# Sequence changes in a minibinder against a HicA family toxin

Target, a type II toxin-antitoxin system HicA family toxin from the Terrabacteria group: MSRLPTVTPRQVIAALEKAGFIVDHQTGSHVVLWSKSDDQRVVVPWHNRDLGRGLTLRIIKSAGLTRDEFMKLLK

Starting minibinder, 83 residues: MSEAEEALEEVYELGIDPARRSPDLREAAEFFLALLKQAFRGDPEIVREAERLYRELTGGRYTRENVLRFVDRAREELLRRLQ

In silico complex, binder last:
């Protein structure tokens, strides 16, 4: 079972877009994405550093993704 | 440190900088609260406590002092509940 790699906000947003989320809006501190099919909103912090593994796991879980699904979307 | 505690510390680190520096204090407080609620969506007691602290400490008034107090108190109180 693969460990979750460290990822940036940009990588998380790209993966969420592949999963069907679209950017709803962005502020200086974060991006809000929305999935019409699942009626889900996800907030991703916006900065150029890596996200912590714990927070990343909670973000992808809140998006309805398993770790394995997310990792496939990073490729 | 647990995965939940790591997430809380990162949410705090992300929220404290806008609370200290952003001219948009409402946005800073709401950003921090939104991250908390998302990170702990599966734990309604944590979410309820975060919302209570938000209401109690800002009271709809978004001063630098009130927002900083909210961010600091939320970290302290929620960390205690996770331990």
């Amino acid at each position: 079972m693969s460990r979750l790699p460290t990822v940036t906000p940009r990588q998380v947003i790209a993966a969420l877009e592949k999963a069907g989320f679209i950017v709803d809006h962005q502020t200086g501190s974060h991006v809000v994405l929305w999935s019409k099919s699942d009626d889900q909103r996800v907030v991703v912090p916006w900065h150029n550093r890596d996200l912590g593994r714990g927070l990343t796991l909670r973000i992808i879980k809140s998006a309805g993704l398993t770790r394995d699904e997310f990792m496939k979307l990073l490729k | 440190m647990s995965e939940a505690e790591e997430a809380l510390e990162e949410v705090y680190e992300l929220g404290i900088d806008p609370a200290r520096r952003s001219p948009d204090l409402r946005e800073a407080a709401e950003f921090f609260l939104a991250l908390l609620k998302q990170a702990f969506r599966g734990d309604p007691e944590i979410v309820r406590e975060a919302e209570r602290l938000y209401r109690e400490l800002t009271g709809g008034r978004y001063t630098r002092e009130n927002v900083l107090r909210f961010v600091d108190r939320a970290r302290e109180e929620l960390l205690r509940r996770l331990q």

The site on the target comprised the T27–S29 loop, a strand carrying V42, V43 and P45, and a helix running from R53 through S62. The binder approached it with its first two helices. All structures and outcomes were computational predictions of this interface, not measurements. Each variant was built on and compared with the baseline, the best design up to that point.

## Variant 1: E6W and F31N

Relative to the starting design, E6W with F31N weakened the predicted association. Binder E6, in helix 1, had grazed target G54, while F31, in helix 2, had rested against target S29 and H30. The variant could not be placed reliably, leaving the cause unresolved.

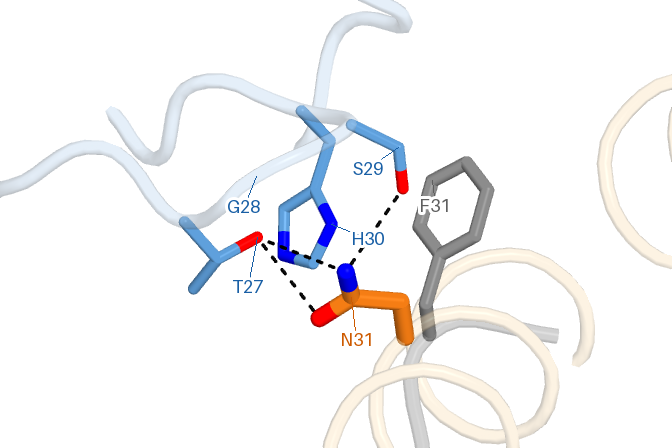
F31N near target T27–H30, with the old side chain gray, the new one orange and target residues blue. The close-ups each come from a single predicted structure, whose polar contacts are dashed; the text goes by what most predictions agree on, which may be fewer bonds.

## Variant 2: F31E, Q38E and A39D

Together, F31E, Q38E and A39D were a large predicted setback. Binder Q38 had hydrogen-bonded to the target V43 backbone, and A39 had lain against target R58. No dependable pose emerged, perhaps because three new carboxylates on helix 2 were costly to bury.

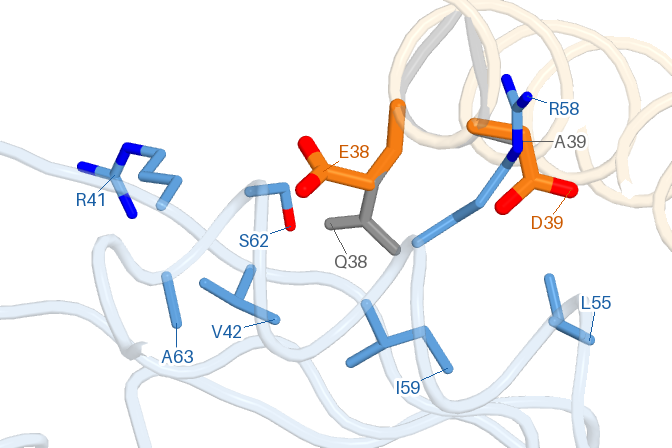
Q38E and A39D laid onto the baseline pose, near target V42, R58, I59 and S62.

## Variant 3: L14V, E27D and R75H

When L14V, E27D and R75H were modeled, the complex was stabilized, and all three entered the baseline. In helix 2, E27 had hydrogen-bonded to target T27, whereas the shorter D27 also bonded to target S29 and H30. Binder V14 kept leucine's contact with target P45, and position 75, in helix 4, made no lasting contact. E27D was the most plausible contributor, although it was not isolated.

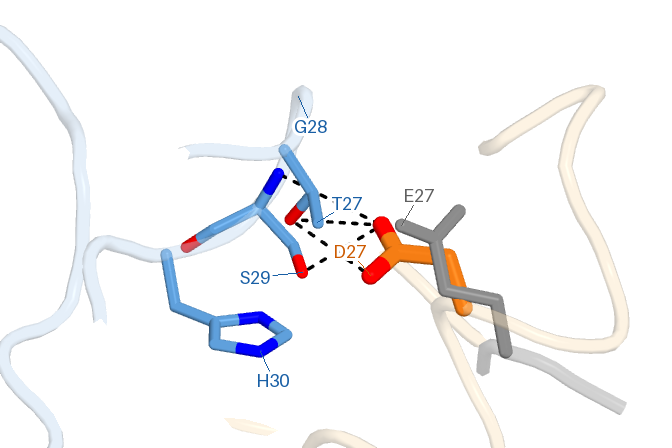
E27D beside target T27, G28, S29 and H30.

## Variant 4: E10Y

Taken on its own, E10Y was predicted to disfavor binding strongly. Binder E10, in helix 1, had hydrogen-bonded to the target L55 backbone and formed a salt bridge with target R58. Tyrosine gave no reliable pose, suggesting that a bulky, neutral ring could not replace the carboxylate.

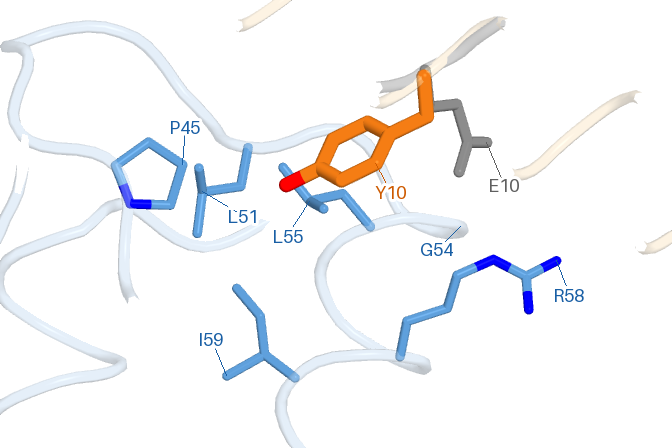
E10Y laid onto the baseline pose, near target G54, L55 and R58.

## Variant 5: D27A

Compared with the baseline, D27A weakened the computed association. Alanine lost the hydrogen bonds to target T27, S29 and H30, supporting the inference that aspartate anchored the binder at this polar patch.

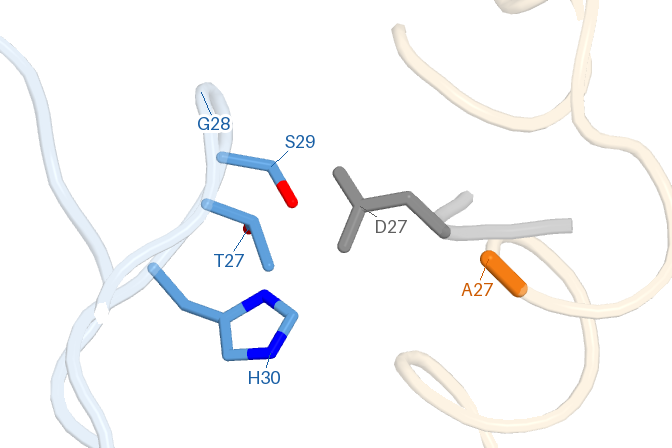
D27A beside target T27–H30.

## Variant 6: R41Q

R41Q was predicted to be a wash. Binder R41, in a loop, had hydrogen-bonded to target Q40 and the backbones of target R41 and S62. Glutamine only brushed S62, so those bonds apparently added little, and the baseline was retained.

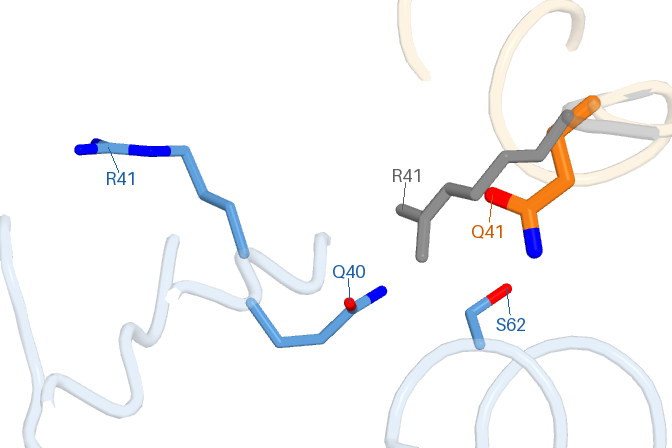
Binder R41Q near target Q40, R41 and S62.

## Variant 7: Q38M

With Q38M, the modeled complex was about as stable as before, and the change was not kept. Methionine gave up the hydrogen bond to the target V43 backbone but added contacts with target V42 and I59. Nonpolar packing may have offset the lost bond.

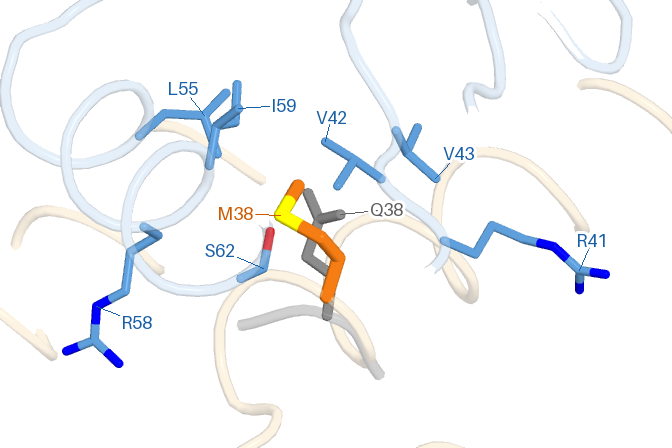
Q38M among target V42, V43, I59 and S62.

## Variant 8: E10S and A34W

As a pair, E10S and A34W strongly disfavored predicted binding. Serine removed the carboxylate facing target L55 and R58, while tryptophan added bulk on helix 2 where alanine had just reached target V43. Either could explain why no trustworthy pose was found.

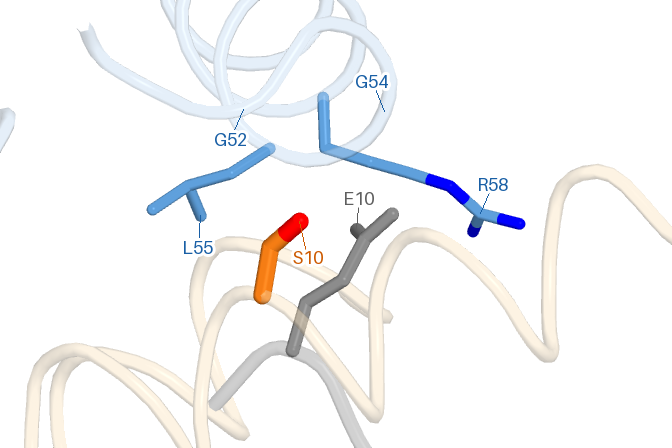
E10S near target G52, G54, L55 and R58.

## Variant 9: P18Q and F31G

Relative to the baseline, P18Q with F31G strengthened the predicted association, and both were carried forward. Binder Q18, in helix 1, kept proline's contact with target S29 and added a hydrogen bond to its backbone. G31 surrendered most of the ring's packing on target S29, H30, V43 and P45. Elsewhere, binder V11 and V14 reached target L55 and H47, respectively, and binder D17 formed a salt bridge with target R49. Removing the ring may have let helix 1 settle closer, but neither change was tested alone.

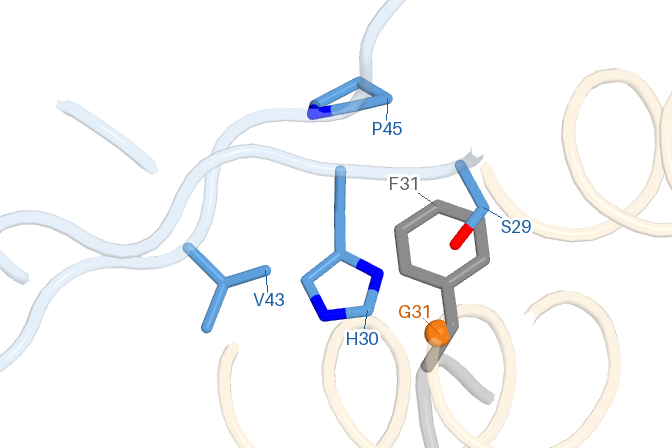
F31G near target S29, H30, V43 and P45.

## Variant 10: D27H and R41S

D27H with R41S was a major computed setback. Binder H27 still touched target T27 but lost the hydrogen bonds to the T27–S29 loop. Binder R41 had only marginal contacts for serine to lose, making position 27 the likelier cause.

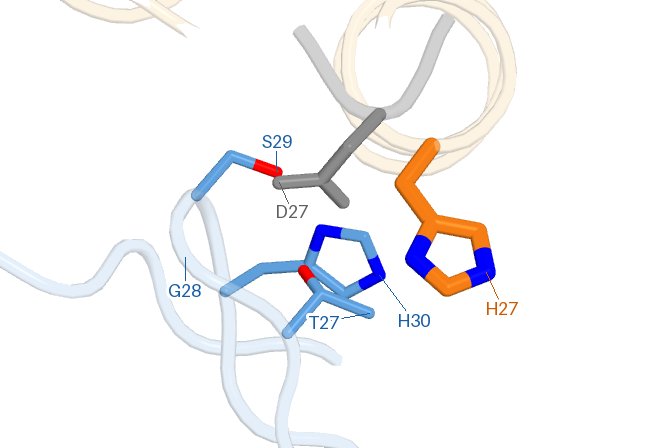
D27H beside target T27–H30.

## Variant 11: E10W and A28H

When E10W and A28H were modeled, the complex was greatly destabilized. Tryptophan spread over target D50, L51, G52 and L55 but lacked glutamate's hydrogen bonds to the G54 and L55 backbones. Binder position 28 skimmed target S29 both before and after. Broader packing seemed a poor substitute for those bonds.

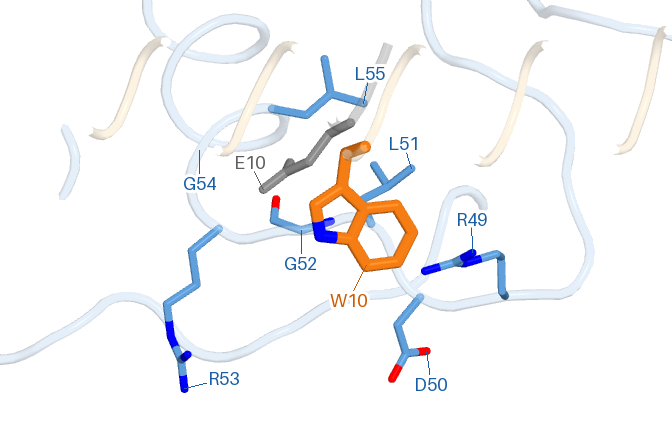
E10W along target R49–L55.

## Variant 12: A4R and E10V

Taken together, A4R and E10V appeared to disfavor binding in the model. Binder R4, in helix 1, lost alanine's slight contact with target R58. V10 still met target L55, but its nonpolar side chain could not hydrogen-bond to the backbone, a plausible source of the decline.

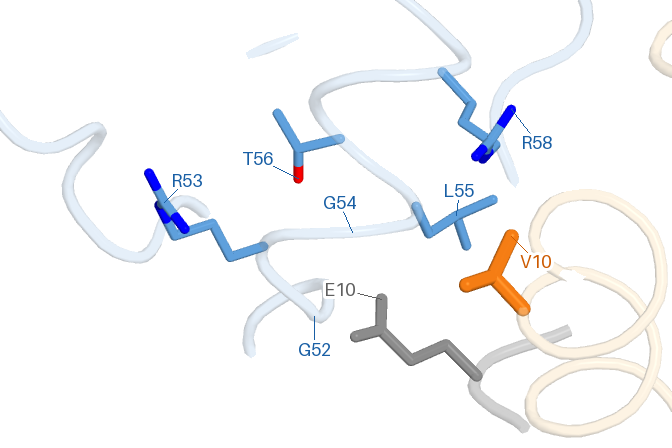
E10V near target G52, G54, L55 and R58.

## Variant 13: A39G and R41M

A39G with R41M left the predicted association essentially unaltered, and neither was adopted. Binder G39 lost alanine's packing on target R58 but kept the hydrogen bond from its own backbone, which requires no side chain. Binder M41 settled against target S62.

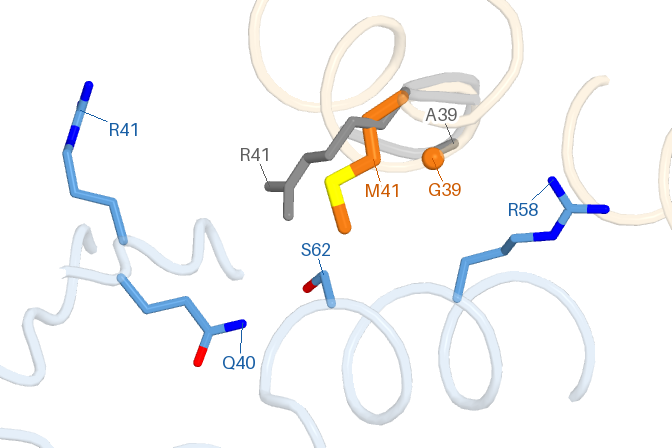
Binder R41M and A39G near target Q40, R41, R58 and S62.

## Variant 14: A7I, E10Y and D27A

A7I, E10Y and D27A were a severe predicted setback. The variant lacked the carboxylates that had bonded to the target helix and loop, and it added bulk at binder position 7, near target G54, L55 and R58. Its placement was uncertain, probably reflecting the loss of both anchors.

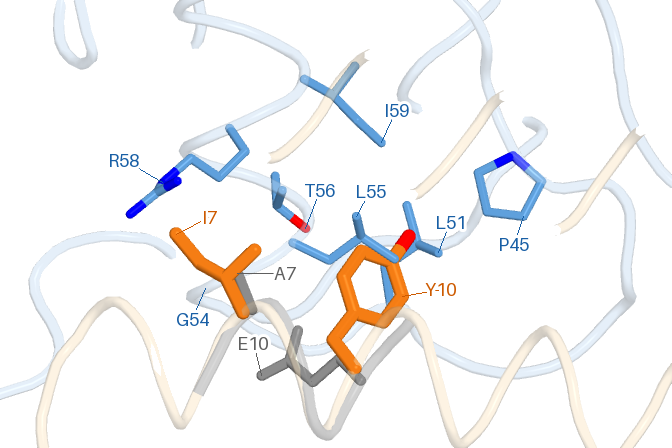
E10Y and A7I laid onto the baseline pose, near target G54, L55 and R58.

## Variant 15: E10Y and Q38E

With E10Y and Q38E, the modeled complex was sharply destabilized. Both original residues had bonded to target backbone, E10 at G54 and L55 and Q38 at V43, and no clear pose remained. Given its earlier result alone, E10Y could have accounted for the loss.

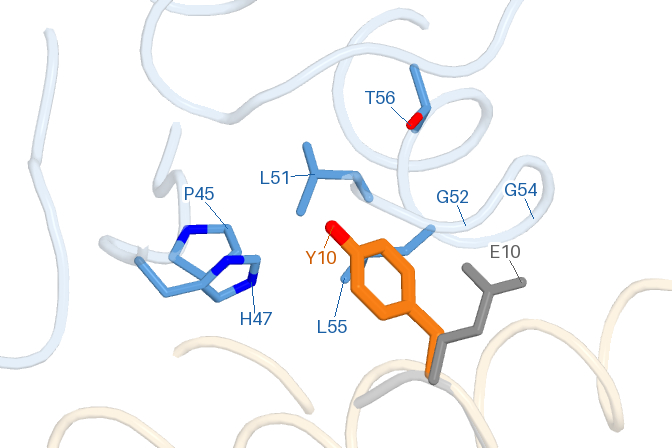
E10Y laid onto the baseline pose, near target L51, G52, G54 and L55.

## Variant 16: E6A

On its own, E6A appeared binding-neutral in the prediction and was not retained. Alanine lost glutamate's contact with target G54, which suggested that this contact contributed little.

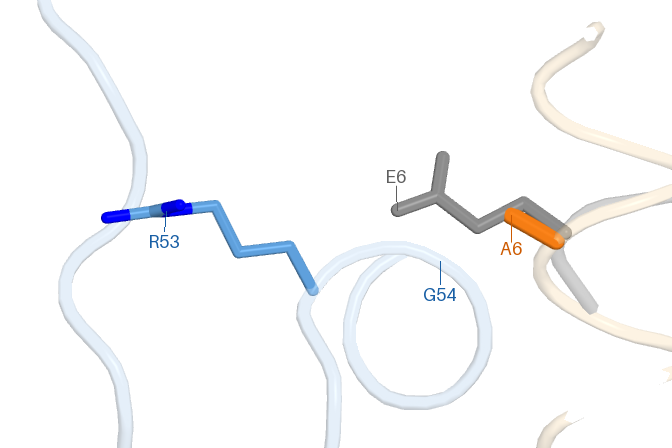
E6A near target R53 and G54.

## Variant 17: E10D

Relative to the baseline, E10D greatly strengthened the predicted association and was kept. Aspartate preserved the hydrogen bonds to the target G54 and L55 backbones and added one to the backbone of R53. The first turn of a helix exposes amide groups that suit a negative charge, and the shorter side chain probably positioned its carboxylate better among them.

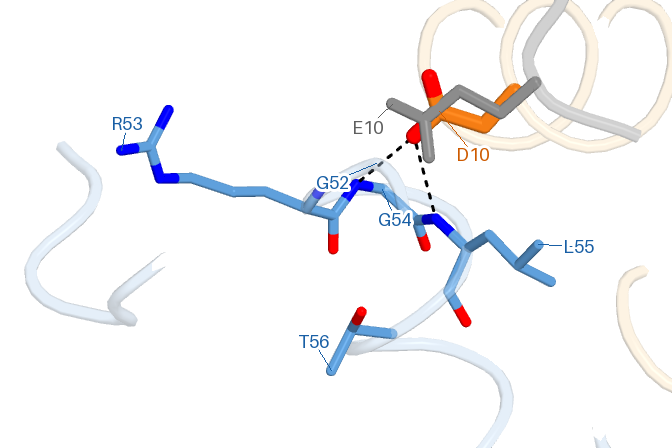
E10D beside target G52–T56.

## Final design

The best design carried E10D, L14V, P18Q, E27D, F31G and R75H. Its modeled interface was confident, and it was predicted to bind far better than the starting design.

Final sequence: MSEAEEALEDVYEVGIDQARRSPDLRDAAEGFLALLKQAFRGDPEIVREAERLYRELTGGRYTRENVLRFVDRAHEELLRRLQ

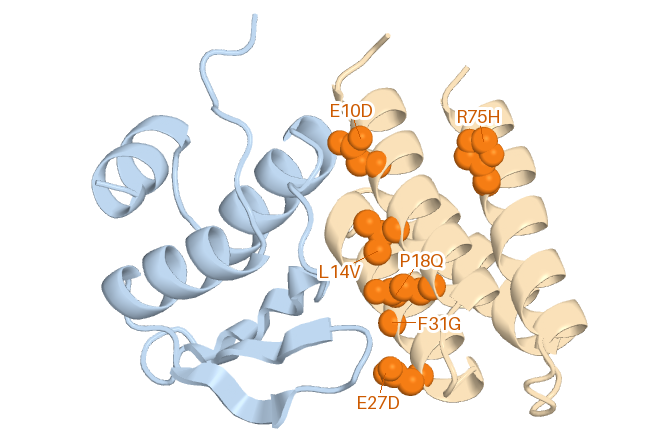
The final complex, with the target pale blue, the binder pale orange and the changed side chains as orange spheres.

## What the target favors in a binder

The predictions favored two short acidic anchors: binder D10 against the backbone of target R53–L55, and binder D27 against the target T27–S29 loop. Aspartate outperformed glutamate directly at position 10, and as part of a combined change at position 27.

Between the anchors, binder V14, A34 and L35 covered target V43 and P45 with modest nonpolar side chains, and position 38 accepted glutamine or methionine. Binder Q18 and G31 were favored as a pair, and the backbone at position 39 engaged target R58. Positions 6 and 41 tolerated alanine and glutamine, respectively.

The predictions argued most clearly against removing either anchoring carboxylate, since every variant that did so fared worse. Tryptophan at binder position 6 or 34 and acids at 38 or 39 also accompanied losses, although none was tested alone.